# A nanobody against the ParE helix face

A tyrosine stands midway along a helix of the plasmid stabilization system protein ParE from Brevundimonas, with acidic and aliphatic side chains on either side. This helix and the neighbouring N-terminal strand form the site for a 116-residue nanobody. All structures and binding outcomes here come from computation, not measurement.

Target: MKVRLSAQARTDLLGHIAWLDDRSPSAADRAEAAIYLAIDLLTLFPLSGSSCADSTRQFPVRFGRDGYVLRYQVMPDHLLVRRIFHSRQERD

Starting nanobody: EVQLVESGGGLVQAGGSLGLSCSASGLTSSNPIMGWYRQAPGKQREFVARIFGGFLRRYADTVKGRFTISRDNAKNTVYLQMNSLKPEDTAVYYCSSDSLLQGEYWGQGTLVTVSS

Numbering is sequential along each chain, not by an antibody scheme. The starting design places I33, F52 and L56 around that tyrosine, target Y36. Its R50 and R58 pair with target E32, CDR1 hydrogen-bonds to target D40, and CDR3 rests on target L37, L41, L44 and F45. All mutations are in the binder.

## CDR2 and the acidic patch

The first design, G54->D with R58->K, comes out ahead of the start in the prediction. R58 pairs only with target E32, whereas the lysine also reaches D29, and D54 grazes target K2 where glycine had no steady contact. Better charge pairing is a plausible cause, and the design becomes the current lead.

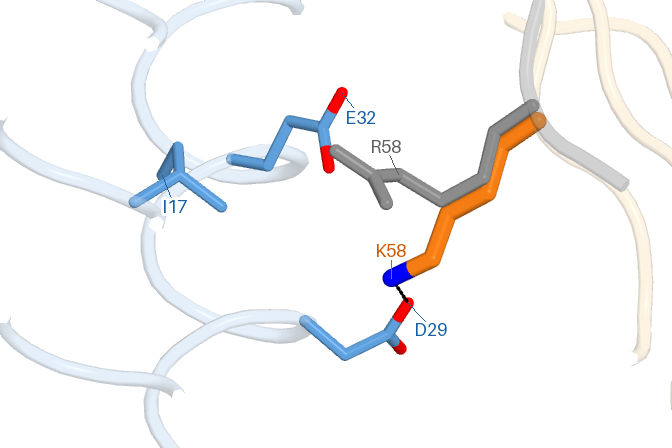
R58->K near target D29 and E32, with the old side chain gray, the new one orange and target residues blue. Each close-up shows one of several predicted models, with close polar atoms joined by dashes; the text follows the consensus of the predictions, so the two can differ.

R50->K with F52->W is predicted to bind far more weakly than the current lead. K50 only brushes target D29 and E32, which arginine bridged. The tryptophan keeps target Y36 and I39 and reaches L5, but binder L56 loses L5 and N31 loses target T43, suggesting that the larger ring displaces its neighbours.

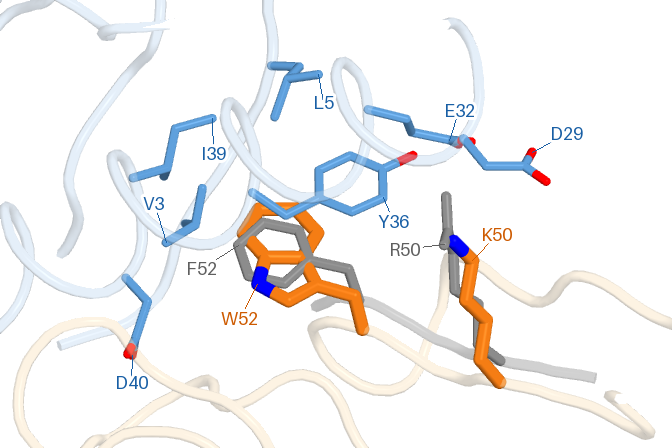
F52->W and R50->K with target L5, D29, E32, Y36 and I39.

A design with L56->Y and K58->E is much less likely to bind, by the model. It has no reliable pose, so its contacts are unknown. Glutamate may be repelled by target D29 and E32, and tyrosine may crowd the leucine's place against target L5 and Y36.

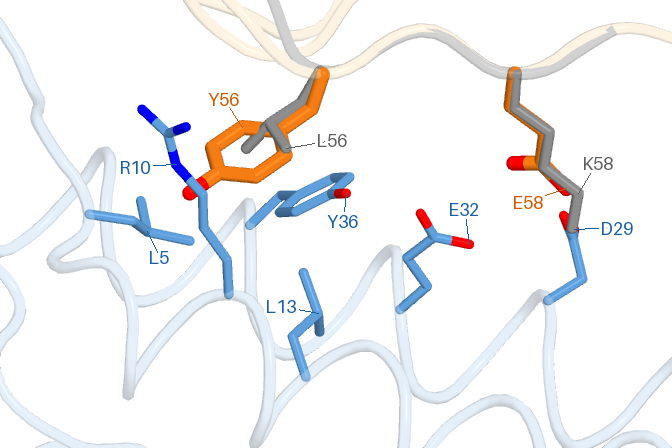
L56->Y and K58->E laid onto the earlier pose, near target L5, D29, E32 and Y36.

Combining F52->S and L101->I is predicted to be severely damaging. The model cannot place this binder with confidence. Serine is probably too small to cover target Y36 and I39, while isoleucine branches differently from the leucine that lay on target L41 and L44.

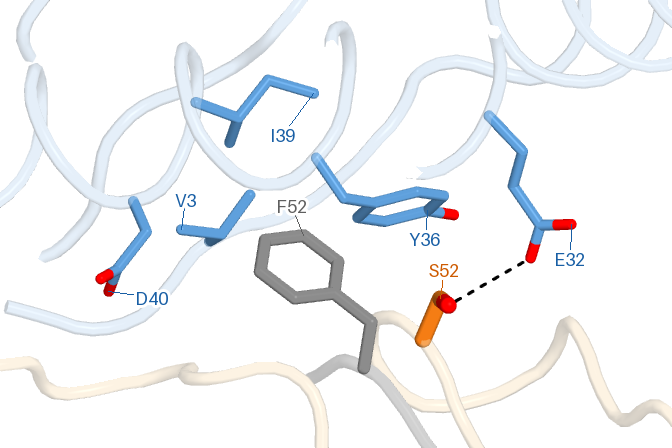
F52->S beside target Y36 and I39.

F52->L with K58->R also falls far behind in the prediction, again without a dependable pose. Arginine at 58 paired with target E32 in the starting design, so suspicion falls mainly on replacing the flat ring at 52.

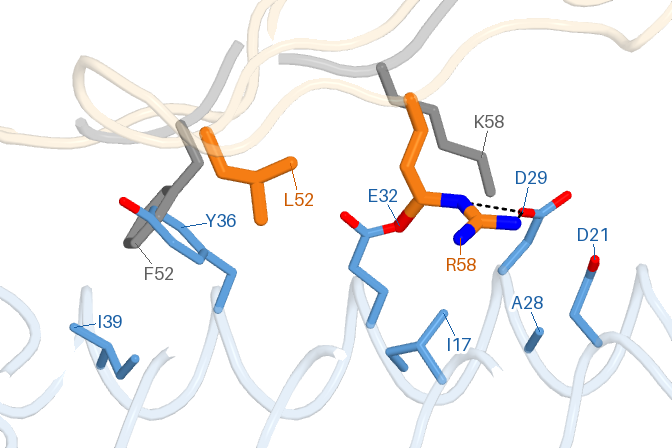
K58->R and F52->L near target D29, E32, Y36 and I39.

## CDR3 along the helix

With D98->R and L100->A, the nanobody is expected to be a stronger binder. R98 only skims target A33 and L37, where aspartate packed against L37, but positive charge may suit this acidic helix. A100 gives up target L37, keeps L41 and forms a backbone hydrogen bond to D40, while binder N31 loses its D40 contacts. The smaller side chain may let the loop settle closer. Both mutations join the current lead.

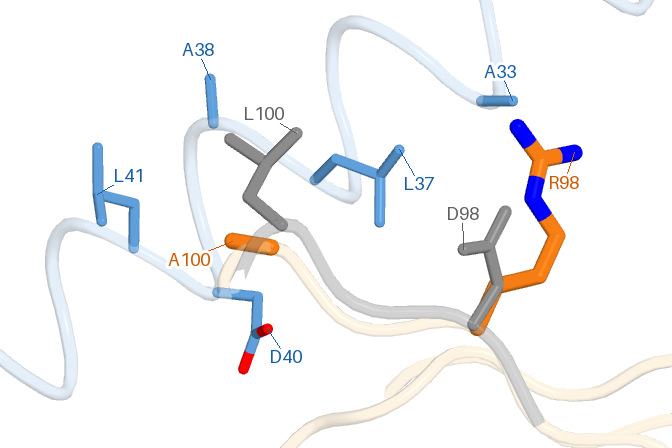
L100->A and D98->R against target A33, L37, D40 and L41.

## CDR1 and CDR2 between helix and strand

P32->V with F55->L is predicted to bind much more weakly. The proline's faint contact with target D40 disappears, and L55 lies on target V3 instead of R4, L5 and R10. Binder S30 also loses its hydrogen bond to the target M1 backbone, perhaps because proline helps shape CDR1.

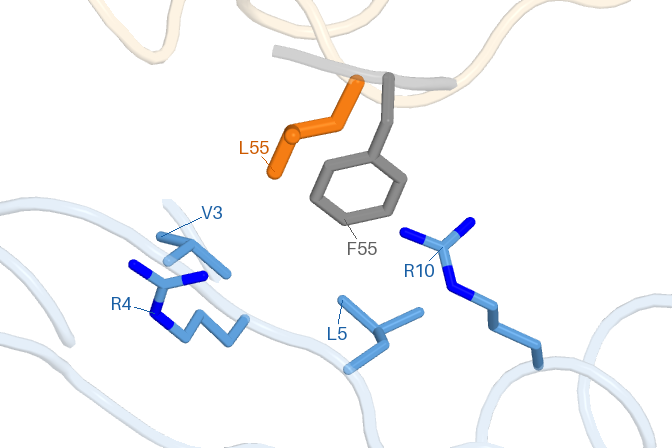
F55->L beside target V3, R4, L5 and R10.

The model rates I33->W with F52->I far less likely to bind. Both new side chains pack only on target Y36, abandoning A33, L37 and I39. Binder N31 shifts from target T43 toward K2 and V3, and F55 and L101 lose target R10 and F45, respectively. Touching the tyrosine without its neighbours appears insufficient.

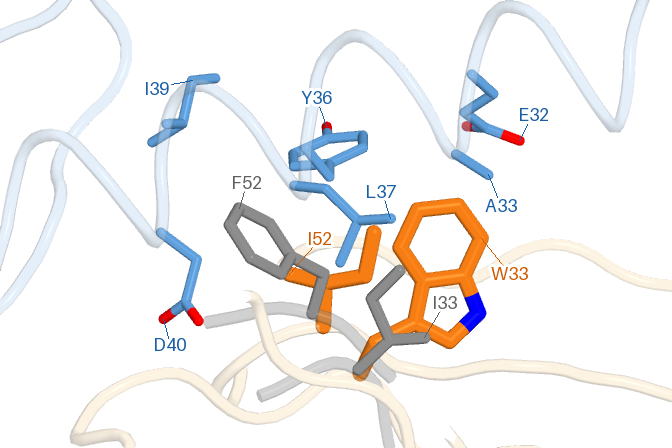
I33->W and F52->I around target A33, Y36, L37 and I39.

Pairing R50->K with F52->E is predicted to be very damaging. K50 keeps the salt bridge to target E32 but not D29. E52 leaves target I39 and brings its negative charge close to E32, a likely repulsion. New backbone hydrogen bonds from binder N31 and G53 to target Y36 apparently do not compensate.

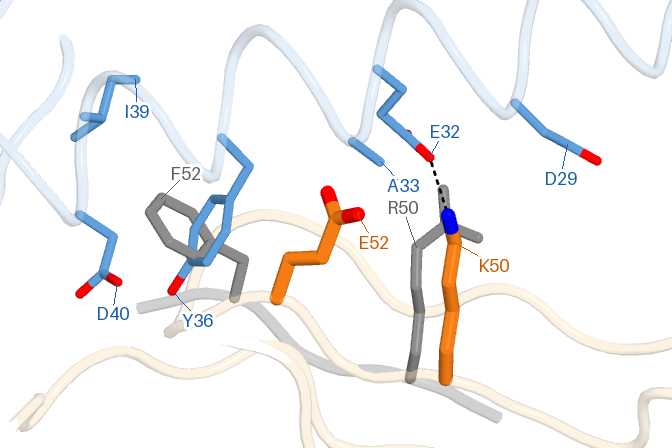
F52->E and R50->K near target D29, E32, Y36 and I39.

N31->F with F52->M is expected to give a much weaker binder. F31 packs on target V3, I39 and D40 and gains a backbone bond to D40, but cannot make asparagine's hydrogen bonds to the target M1 backbone and T43. M52 retains target Y36 but not I39, so polar anchoring and packing may both suffer.

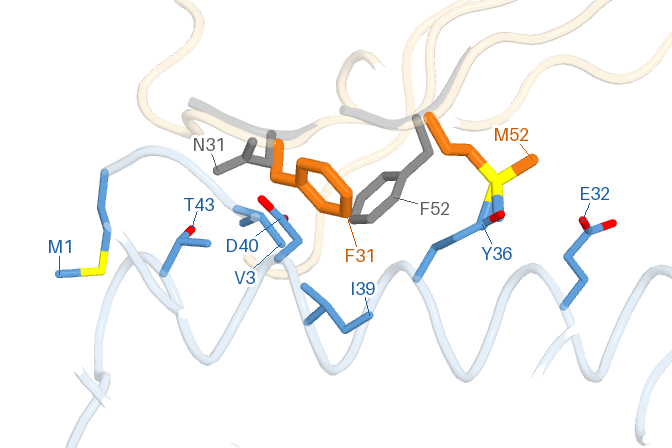
N31->F and F52->M among target M1, V3, Y36, I39, D40 and T43.

The N31->D and F55->I design comes out far behind in the prediction. Its pose changes: D31 leaves target M1, V3 and T43 to pair with R10, and both new residues touch target L14. An acid may be unwelcome so near target D40, although the lost ring at 55 could also contribute.

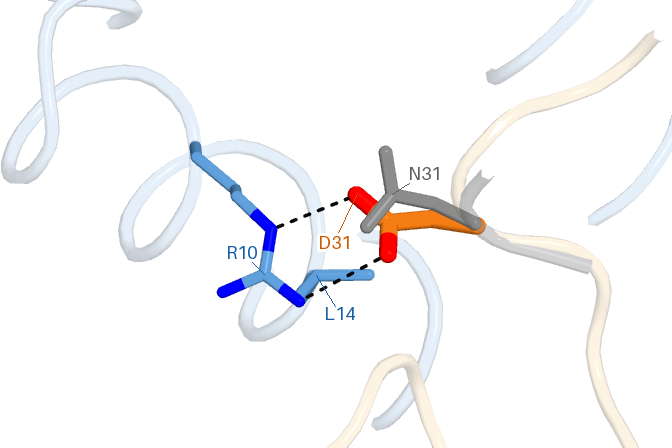
N31->D near target R10 and L14, with the old binder laid onto the new pose.

R50->S with R57->T is predicted to bind more tightly. S50 gives up the salt bridges to target D29 and E32, position 57 makes no steady contact before or after, and binder F55 loses target R10. The contacts do not explain the gain. The design becomes the current lead, suggesting that the earlier R50->K designs suffered from more than weakened salt bridges.

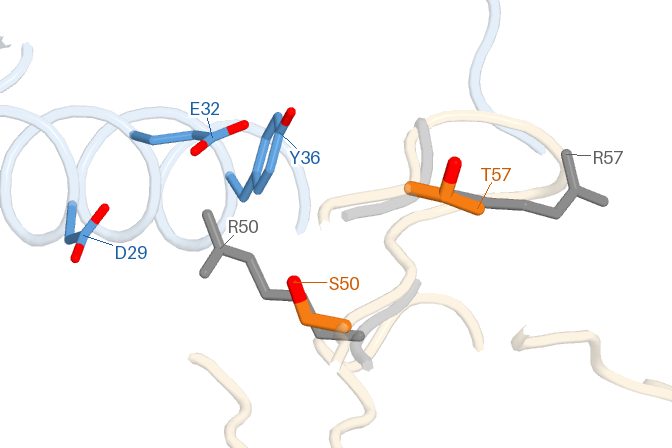
R50->S and R57->T with target D29, E32 and Y36.

## CDR1 and CDR3 around target D40

S30->I with I33->Y is far less likely to bind, by the model. I30 packs on target M1 but cannot make serine's hydrogen bond to its backbone. Y33 keeps only target Y36, dropping A33 and L37 as tryptophan did, so a large ring seems to fit poorly. Binder F55 regains target R10, while N31 loses target T43.

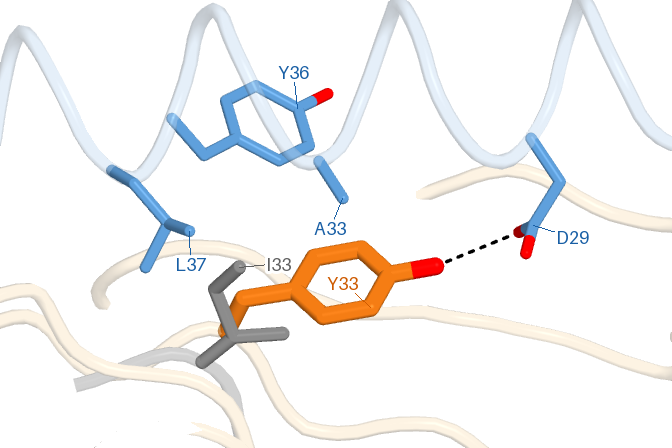
I33->Y against target A33, Y36 and L37.

S30->G with A100->L comes out behind in the prediction. Glycine loses the bond to target M1 and merely grazes D40 and L44. Leucine recovers target L37, but the backbone bond to D40 passes back to binder N31, and L101 loses target F45. This fits a preference for a small residue at 100, though neither mutation is isolated.

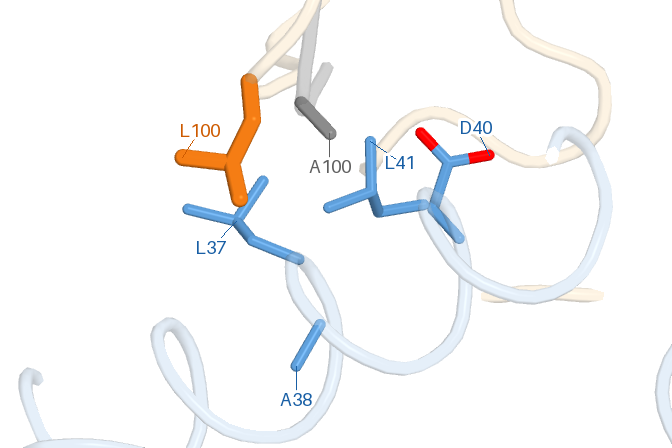
A100->L beside target L37, D40 and L41.

S30->R with the same A100->L is expected to be a far weaker binder than the current lead. No trustworthy pose emerges. Since the preceding design differs only at 30, arginine appears more disruptive there than glycine, perhaps through bulk or charge near the target's N-terminus.

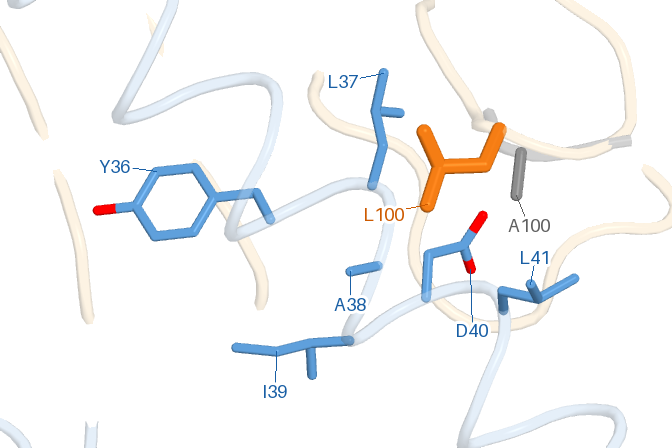
A100->L laid onto the earlier pose, near target L37, D40 and L41.

N31->L with I33->L is predicted to be strongly damaging. L31 packs on target V3, D40 and T43 and gains a backbone bond to D40, but lacks asparagine's side-chain hydrogen bonds. Binder S30 switches from target M1 to T43. L33 keeps target A33 and Y36 but misses L37, so even an isomer may fit less well.

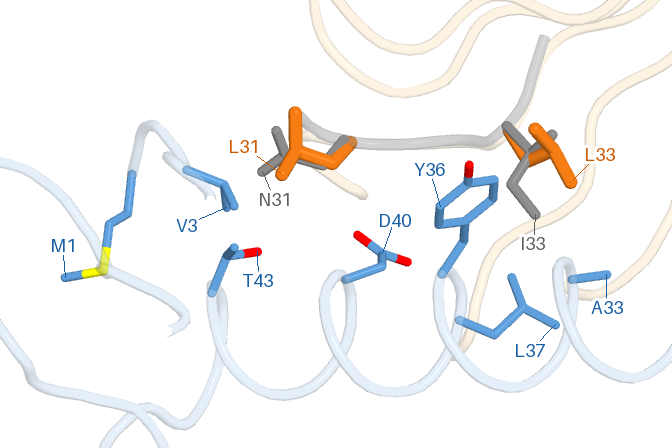
N31->L and I33->L among target M1, V3, A33, Y36, L37, D40 and T43.

## The complete interface

The best design carries R50->S, G54->D, R57->T, R58->K, D98->R and L100->A. It is predicted to bind far more tightly than the start, with a confidently modelled interface.

Final nanobody: EVQLVESGGGLVQAGGSLGLSCSASGLTSSNPIMGWYRQAPGKQREFVASIFGDFLTKYADTVKGRFTISRDNAKNTVYLQMNSLKPEDTAVYYCSSRSALQGEYWGQGTLVTVSS

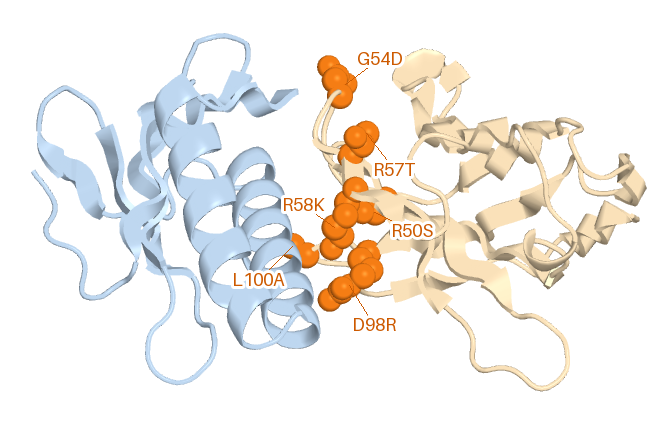
The final complex, with the target pale blue, the binder pale orange and side chains that differ from the start as orange spheres.

Because mutations come in pairs, preferences at single positions remain inferences. The predictions favor a close hydrophobic fit around target Y36, with binder I33 also covering A33 and L37, F52 reaching I39, and L56 reaching L5. Every design that replaces one of these three falls far behind.

Small polar side chains are favored in CDR1: binder S29 bonds to target D40, S30 to the M1 backbone, and N31 to that backbone and T43. Binder K58 supplies the positive charge for target D29 and E32, with no apparent need for another at 50. In CDR3, the predictions favor R98 over target L37, a small A100 whose backbone bonds to target D40, and L101 on target L44 and F45. They argue against acids facing the target's acidic residues, large rings at binder position 33, and trading CDR1's hydrogen bonds for hydrophobic bulk.